Notebook: redesigning a three-helix minibinder for an alpha/beta hydrolase

The target is an alpha/beta hydrolase from Bacillota, and the site poses a mixed chemical problem. One target helix offers a greasy, partly aromatic face (M199, F202, V203, W204), then turns more polar along T206, K207, T210, E211 and N214. Beside it lie Y225 and V227 on strands, the acidic E230 on a loop, and another loop, S193 to L198, with backbone groups open to hydrogen bonding. A binder has to cover the greasy part without leaving the polar and charged groups unsatisfied.

Target sequence: MIVEKELFMTKLNETRKIFIYLPDDYETSNKQYPVLYAFDGHNIFLDAYATYGKAIHIQQHIEKLGIDMIVVGQECSHVGNNRLKEYAPYSFYDPEYGSFEGQGEETMDFFVHELKPYIDDHYRTKKTRKNTFIGGSSCGGLMALYAAYAYSNVYSKAIVISPYVLESMDAILKDIHQSHIQKNTSIYLSWGSNETSLMHEFVWQTKACTEIGNALSKKGVNVLYNVIPEGRHCEEDWEKECDTFLPFLVQ

The binder is a 68-residue minibinder with three helices. Helix 1 places F8, L11, L12 and I15 against the target's M199, V203, F202 and V227. Helix 2 runs along the target helix with V26, L29, Q30, V33, I36, V37 and W40. Helix 3 adds D55, F58, R62 and I66, and R62 forms a salt bridge with the target's E230.

Starting binder sequence: HESLIELFIKLLEFINQVKIKSPEDVKELQALVNEIVKKWSEEEDEDGEAEEAFDELFESIREKYISQ

Predicted complex (target, then binder):
């Protein structure tokens, strides 16, 4: 069952749509559920809401695998370049879109101080960090990665798909080094070999992701790598990863 | 020494043969990538036009070796 809510984001001064997946047995059971929080919530459930017409359909894979989990997705901003700012933990320069002042901390403030408390108060959740996960793709992947090392007191596992890291590598590595990362923190880190038409971009992404993974491993983080042959930068290809990252979340 | 094209082919063959990455697989992947980056930096031009032309040629070769 997918429920839609609107929540006000205090630091961003805007109301945002939230998608909430509840397992099929939610209404007939007294179970408490772990929660996966996700960026780009409009792209993870139903094709009708998906920006490019194809969703990840995560709920279908959860049901197929028999996993007991709530999934909570924040719809991104569709106004101008605001998604790029809201999903940027660091200010950055993009060769195509120019300079951006990062608002990723305001987005994380919403997730931690407003969204999680709302979900815990209105739904039957397992509220501990062990049962609290975060995930995303592209800019949302960068946000999930950031949350794993900067908010490890809240999230125990992150799903980091095709993360947009190349323009922020120095800041990422510096912050990982300076972060206190809680023990028993794990990351699923994936990227595809066909995300752009340019093979050298796959090489740069591979170099970046393995350097990030090594930095995290040095801090005691368990890193599960998944390099996807011919993997494209799209929800259709990311859907195929559900059979790998969903079991990783629940062991 | 191996050509840049030969190194890219090795990289693609490696990721097609390995479904789950071990620490040893990650080290091998990094070694291939670092060798490509080094050789690329020795041959790069400043505006990136040669890189784009090279990638288009390599993509044609890639289809021959991987999608078969």
């Amino acid at each position: 069952m997918i429920v839609e809510k609107e929540l006000f984001m205090t630091k961003l001064n805007e109301t945002r749509k939230i998608f909430i997946y509840l397992p099929d047995d939610y209404e007939t059971s007294n179970k408490q559920y772990p929660v996966l929080y996700a960026f780009d919530g409009h792209n993870i459930f139903l094709d009708a809401y998906a920006t490019y017409g194809k969703a990840i359909h995560i709920q279908q894979h959860i049901e197929k695998l028999g996993i007991d989990m709530i999934v909570v997705g924040q719809e991104c901003s569709h106004v101008g370049n605001n998604r790029l700012k809201e999903y940027a933990p660091y200010s950055f320069y993009d060769p195509e879109y120019g300079s951006f002042e990062g608002q990723g901390e305001e987005t994380m403030d919403f997730f931690v101080h407003e969204l999680k408390p709302y979900i815990d108060d209105h739904y039957r959740t397992k509220k501990t960090r062990k049962n609290t996960f975060i995930g995303g793709s592209s800019c949302g992947g960068l946000m999930a990665l950031y949350a794993a090392y900067a908010y490890s007191n809240v999230y125990s596992k992150a799903i980091v798909i095709s993360p947009y890291v190349l323009e922020s590598m120095d800041a990422i590595l510096k912050d990982i080094h300076q972060s206190h990362i809680q023990k028993n923190t794990s990351i699923y880190l994936s990227w595809g070999s066909n995300e752009t038409s340019l093979m050298h971009e796959f090489v740069w992404q591979t170099k970046a992701c393995t350097e990030i993974g090594n930095a995290l491993s040095k801090k005691g983080v368990n890193v599960l790598y998944n390099v996807i042959p011919e993997g494209r930068h799209c929800e259709e290809d990311w859907e195929k990863e559900c059979d790998t990252f969903l079991p990783f979340l629940v062991q | 020494h191996e050509s840049l094209i030969e190194l890219f082919i090795k990289l693609l063959e490696f990721i097609n043969q390995v479904k789950i990455k071990s620490p040893e697989d990650v080290k091998e992947l990094q070694a291939l990538v670092n060798e490509i980056v080094k050789k690329w930096s020795e041959e790069e031009d400043e505006d990136g036009e040669a890189e784009e032309a090279f990638d288009e040629l390599f993509e044609s070769i890639r289809e021959k070796y991987i999608s078969q």

Structures and binding verdicts alike are computed predictions, not measurements. Each design changes the best design so far, and its changes are kept only if it is predicted to bind better.

1. If you make V26→L in this binder, predicted binding to the target stays put, at about the same level. Residue 26 is on helix 2, where valine packs against the target's T210 and Y225. Leucine touches the same two residues. The binder's Q30 loses its hydrogen bond to T210, with no clear cost. Probably one aliphatic side chain simply stands in for another here. The starting binder remains the best design so far.

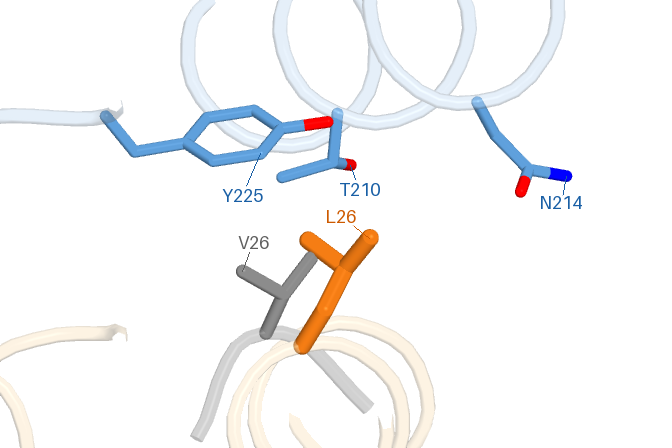
Close-up of V26→L near the target's T210, N214 and Y225, with the old side chain in gray, the new one in orange and the target's residues in blue. The close-ups each come from a single predicted structure, whose polar contacts are dashed; a bond that most other predictions lack is treated as absent in the text.

2. Per the model, binding after L12→A/N34→Y/E52→D, relative to the best design so far, moves downward. L12, on helix 1, packs on the target's M199, and alanine makes no steady contact there. N34 (helix 2) and E52 (helix 3) begin with only marginal contacts, to K207 and L198, and their replacements hold neither. The binder also shifts on the target, and I15 loses V227. Alanine's smaller greasy surface may contribute, but the three changes come together and none can be singled out. The starting binder stays.

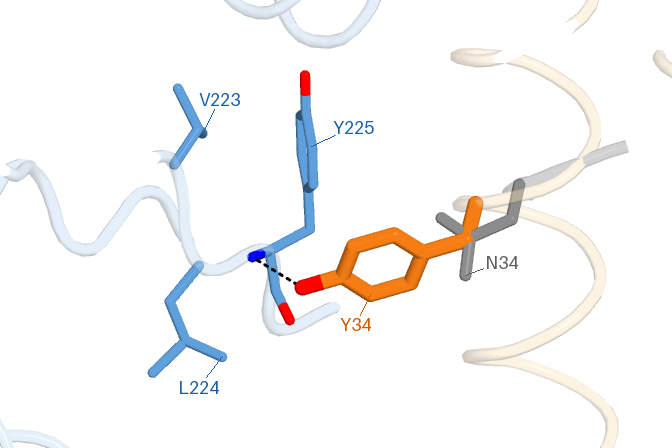
Close-up of N34→Y near the target's V223, L224 and Y225, with the old binder laid onto the new pose.

3. If the binder is given V37→F, it will likely bind the target worse. V37 sits on helix 2 against the target's W204 and K207, and phenylalanine packs on the same pair. Q30 loses its hydrogen bond to T210, but V26→L loses it too at no clear cost, so that is a weak explanation. The extra bulk of the ring may fit poorly, though the contacts do not show it. The change is dropped.

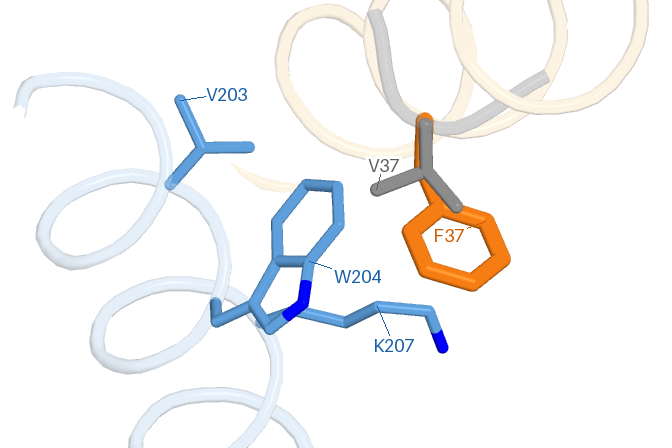
Close-up of V37→F near the target's V203, W204 and K207.

4. Against the best design so far, F8→Y/L29→Q/R62→H likely loses on binding, and by a large margin. In the starting binder, F8 (helix 1) packs on the target's M199 and V203, and L29 (helix 2) packs on T206. R62 (helix 3) pairs with E230 and hydrogen-bonds to N194 and the backbone of S193. With all three replaced, the model finds no dependable binding arrangement, so there are no new contacts to read. The set adds polarity at two greasy positions and weakens a positive charge facing an acid, a plausible joint cause that cannot be divided among the three. The starting binder stays.

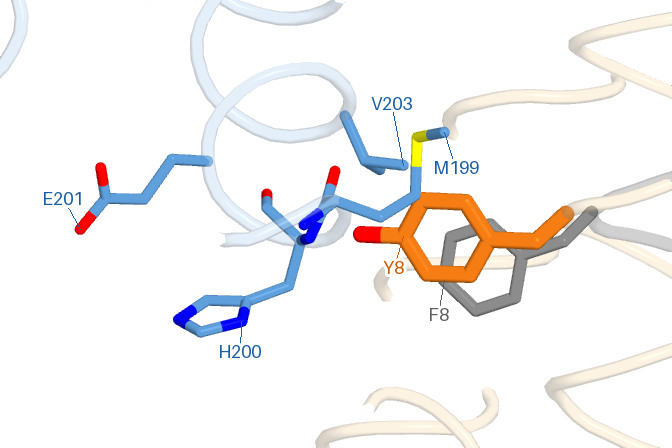
Close-up of F8→Y near the target's M199, H200, E201 and V203, with the variant laid onto the earlier design's pose.

5. If you make L29→F in this binder, predicted binding to the target goes down, far down. This is a single change on helix 2, where leucine packs on the target's T206. With phenylalanine the model no longer settles on a trustworthy pose. The side chain is still greasy, so lost hydrophobicity is not the likely reason; the larger, flat ring may not fit the space leucine fills. The leucine is retained.

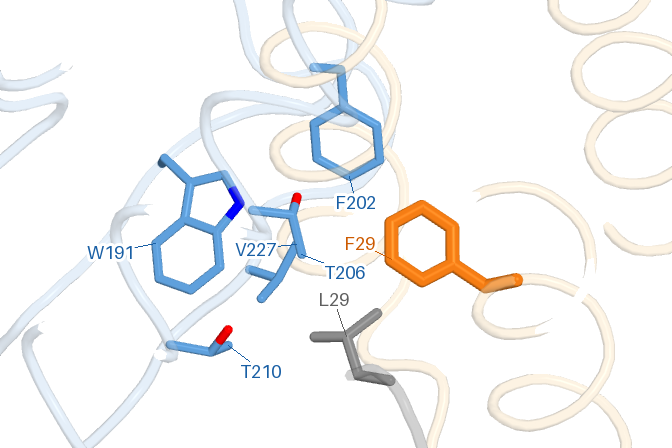
Close-up of L29→F near the target's W191, F202, T206, T210 and V227, with the variant laid onto the earlier design's pose.

6. Per the model, binding after L12→P, relative to the best design so far, moves sharply downward. L12 lies within helix 1 and packs on the target's M199. With proline there, the predicted interface cannot be relied on at all. Proline disrupts helices, so the damage probably reaches beyond one lost contact to the helix that carries F8, L11 and I15. The starting binder stays.

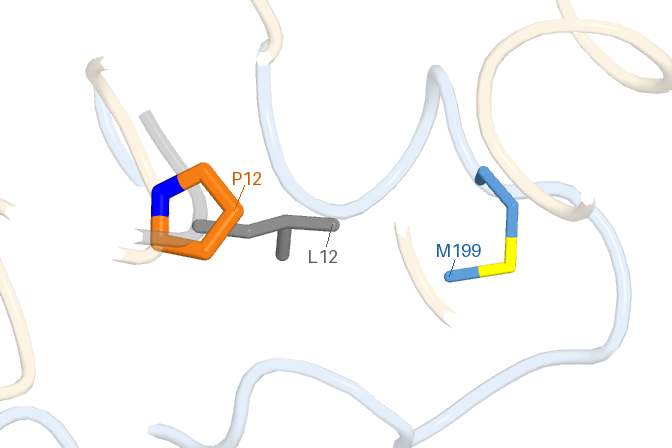
Close-up of L12→P near the target's M199.

7. If the binder is given F8→L, it will likely bind the target no differently. Phenylalanine on helix 1 packs on the target's M199 and V203, whereas leucine holds no steady contact. Elsewhere L12 lets go of M199, Q30 loses its bond to T210, and R62 loses its bond to the backbone of S193. The binder's F54, on helix 3, now packs on H200, which may offset some of this. The contacts do not fully explain so even a result. The phenylalanine is kept.

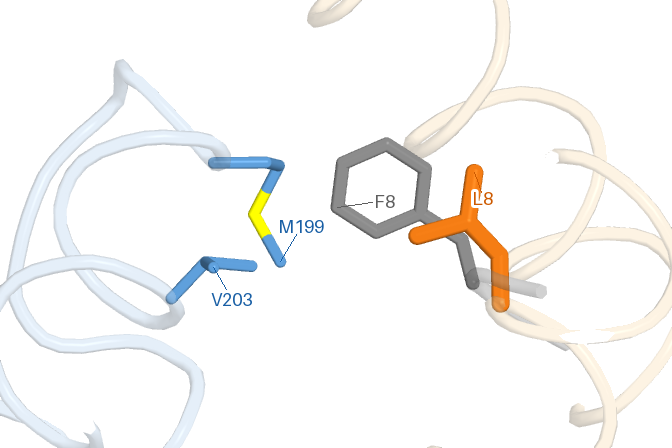
Close-up of F8→L near the target's M199 and V203.

8. Against the best design so far, Q30→T likely loses on binding, again by a large margin. Q30, on helix 2, packs on the target's T210 and hydrogen-bonds to T210 and N214. Threonine only grazes T210 and makes neither bond. The binder shifts, and R62 loses the backbone of S193. Threonine is probably too short to fill the space that glutamine spans. The glutamine stays.

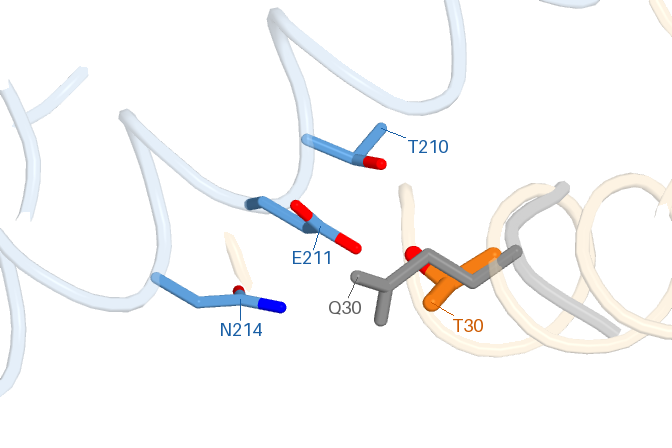
Close-up of Q30→T near the target's T210, E211 and N214.

9. If you make I66→Y in this binder, predicted binding to the target goes up. Residue 66 is near the end of helix 3, where isoleucine packs on the target's E230. Tyrosine packs there too, and F54 gains H200. In exchange, F8 and L12 lose M199, and Q30 loses its bond to T210. A larger side chain with a polar hydroxyl may suit this mixed edge better than a purely greasy one, although the contact list alone does not prove it. The design with Y66 becomes the best design so far.

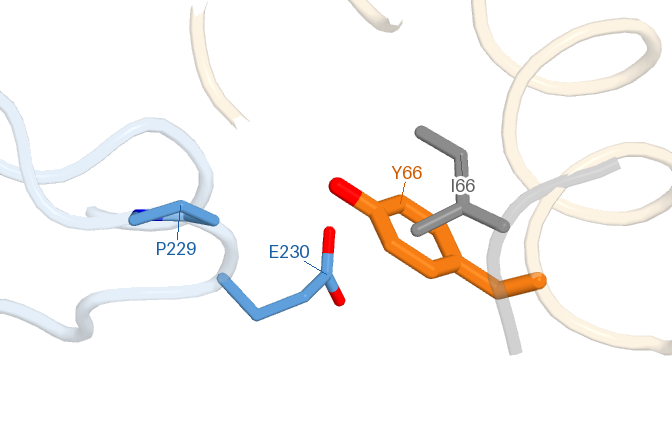
Close-up of I66→Y near the target's P229 and E230.

10. Per the model, binding after P23→R, relative to the best design so far, moves downward. P23, at the helix 2 end nearest the first loop, has no steady contact with the target. Arginine manages only a glancing touch on S217. F8 regains M199, while F54 loses H200. The long charged side chain seems to find no partner, but these contacts do not really account for the drop. The Y66 design stays.

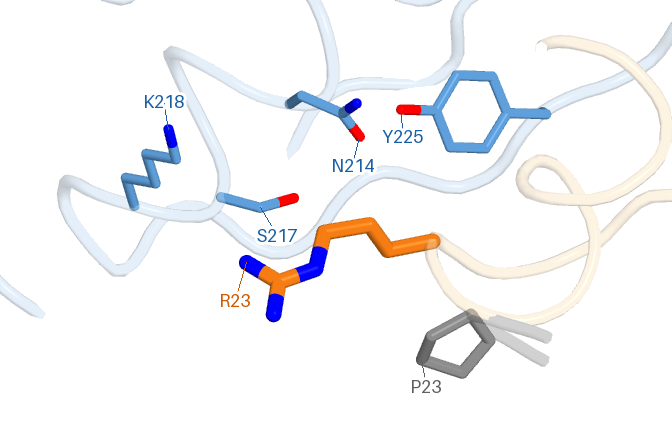
Close-up of P23→R near the target's N214, S217, K218 and Y225.

11. If the binder is given L29→I/W40→Y/F58→M, it will likely bind the target far worse. L29 and W40, both on helix 2, pack on the target's T206 and T210 and on W204 respectively; F58, on helix 3, packs on M199. After the changes the model gives no pose worth interpreting. Each replacement alters the shape of a greasy contact, which may be too much at once, but no single one can be blamed. The Y66 design stays.

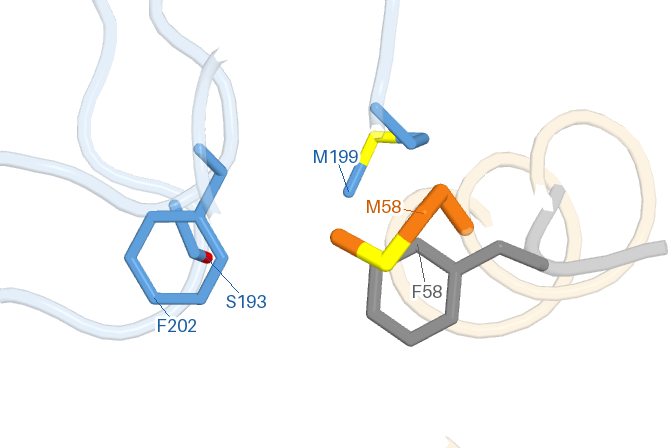
Close-up of F58→M near the target's S193, M199 and F202, with the variant laid onto the earlier design's pose.

12. Against the best design so far, R62→K likely loses on binding. On helix 3, arginine packs on the target's M199 and E230 and forms a salt bridge with E230. Lysine keeps the positive charge and the contact with M199, but loses both the packing and the salt bridge at E230. The loss of that charge pair is the likeliest reason, which suggests that charge alone is not enough here. The arginine stays.

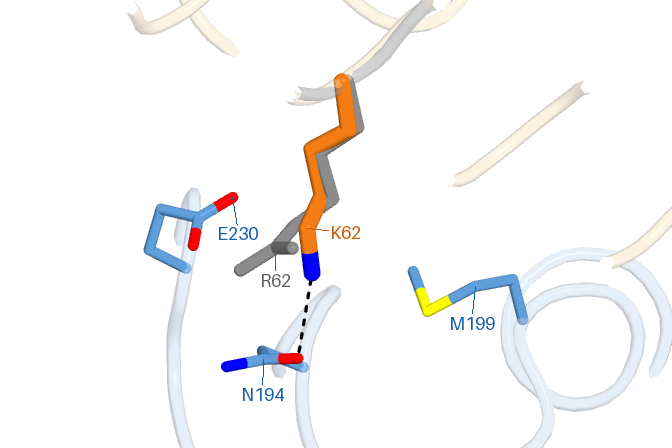
Close-up of R62→K near the target's N194, M199 and E230.

13. If you make V33→T in this binder, predicted binding to the target goes far down. V33 sits mid-helix 2 against the target's V203, T206 and K207, and threonine touches all three. R62 and Y66 even gain hydrogen bonds, to N194 and S193. Against that, D55 loses its bonds to the backbone of M199 and H200. Threonine is close to valine in size but carries a hydroxyl, so polarity in a greasy contact is the likely problem. The valine stays.

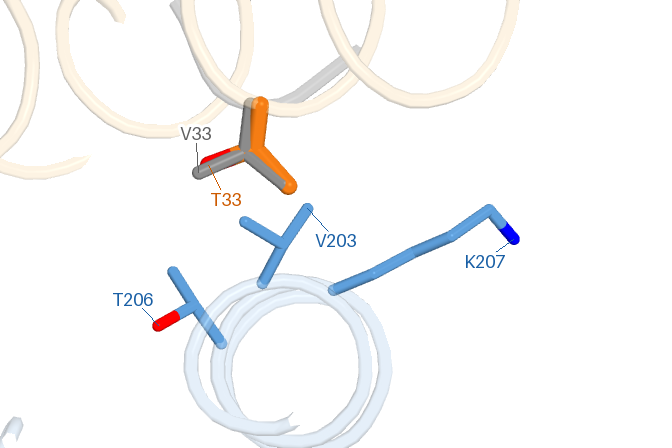
Close-up of V33→T near the target's V203, T206 and K207.

14. Per the model, binding after L11→N/V18→G/I20→L, relative to the best design so far, moves steeply downward. L11, on helix 1, packs on the target's F202. V18 and I20 sit in the following loop, where I20 packs on Y225 and V18 touches nothing steadily. The changed binder has no reliable predicted pose. A polar asparagine facing F202 and a flexible glycine in the loop could both hurt, but the trio cannot be separated. The Y66 design stays.

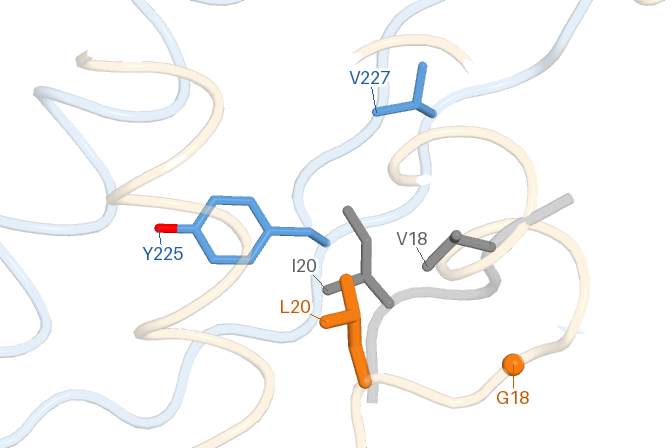
Close-up of V18→G and I20→L near the target's Y225 and V227.

15. If the binder is given Q30→L/E51→I/E59→N, it will likely bind the target better. On helix 2, Q30 packs on the target's T210 and hydrogen-bonds to N214; leucine gives up that bond and packs on K207, T210 and E211. On helix 3, E51 and E59 begin with marginal contacts to H200 and M199. Isoleucine 51 packs on H200 and W204, and asparagine 59 hydrogen-bonds to the backbone of S197. V37 loses W204. Greasier cover and the removal of two negative charges may both help, but the gain belongs to the set. All three changes are carried forward.

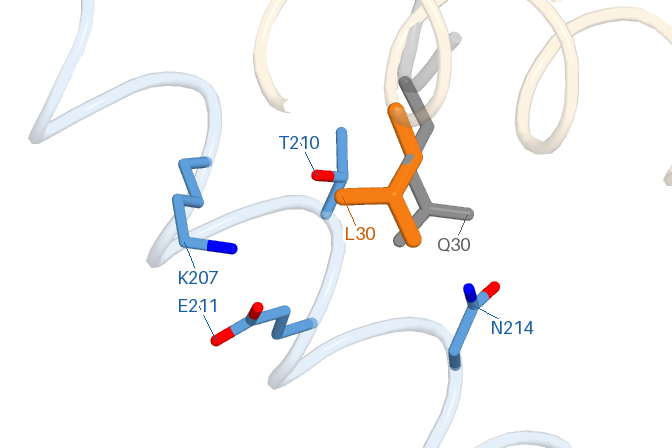
Close-up of Q30→L near the target's K207, T210, E211 and N214.

The last design is the best overall, predicted to bind far better than the starting binder. It carries Q30→L, E51→I, E59→N and I66→Y.

Final binder sequence: HESLIELFIKLLEFINQVKIKSPEDVKELLALVNEIVKKWSEEEDEDGEAIEAFDELFNSIREKYYSQ

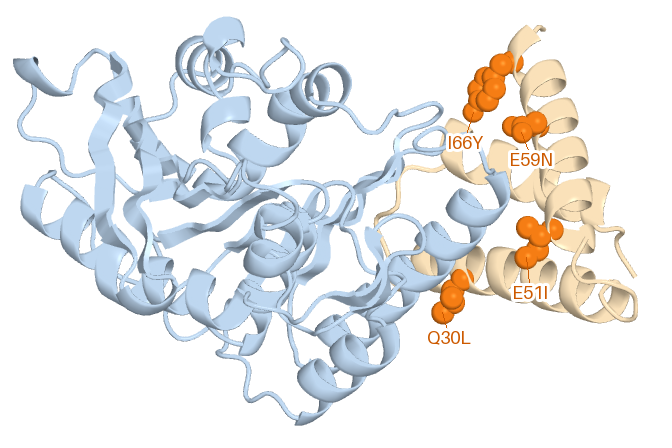
The whole final complex, with the target in pale blue, the binder in pale orange and the side chains that differ from the start as orange spheres.

What this target wants from a binder, as far as the predictions go, is a greasy core with a few well-placed polar contacts at its edges. Along helix 2, they favor leucine at 29 and valine at 33: phenylalanine at 29 and threonine at 33 each fail badly alone. Position 37 prefers valine to phenylalanine, while 26 tolerates valine or leucine. Position 30 needs reach more than a hydrogen bond; threonine fails, and leucine appears in the winning set.

On helix 1, L11 and I15 cover F202, and proline should be kept out of position 12. Position 8 accepts phenylalanine or leucine; tyrosine there is tested only in company. On helix 3, the predictions favor arginine at 62 to pair with E230, and tyrosine at 66 beside it. Isoleucine at 51 and asparagine at 59 look promising, though neither is tested alone. W40, F58 and D55 also line the final interface, but no change isolates their worth. The things to avoid are polar groups in the greasy center, oversized rings on helix 2, and a long charged side chain at position 23.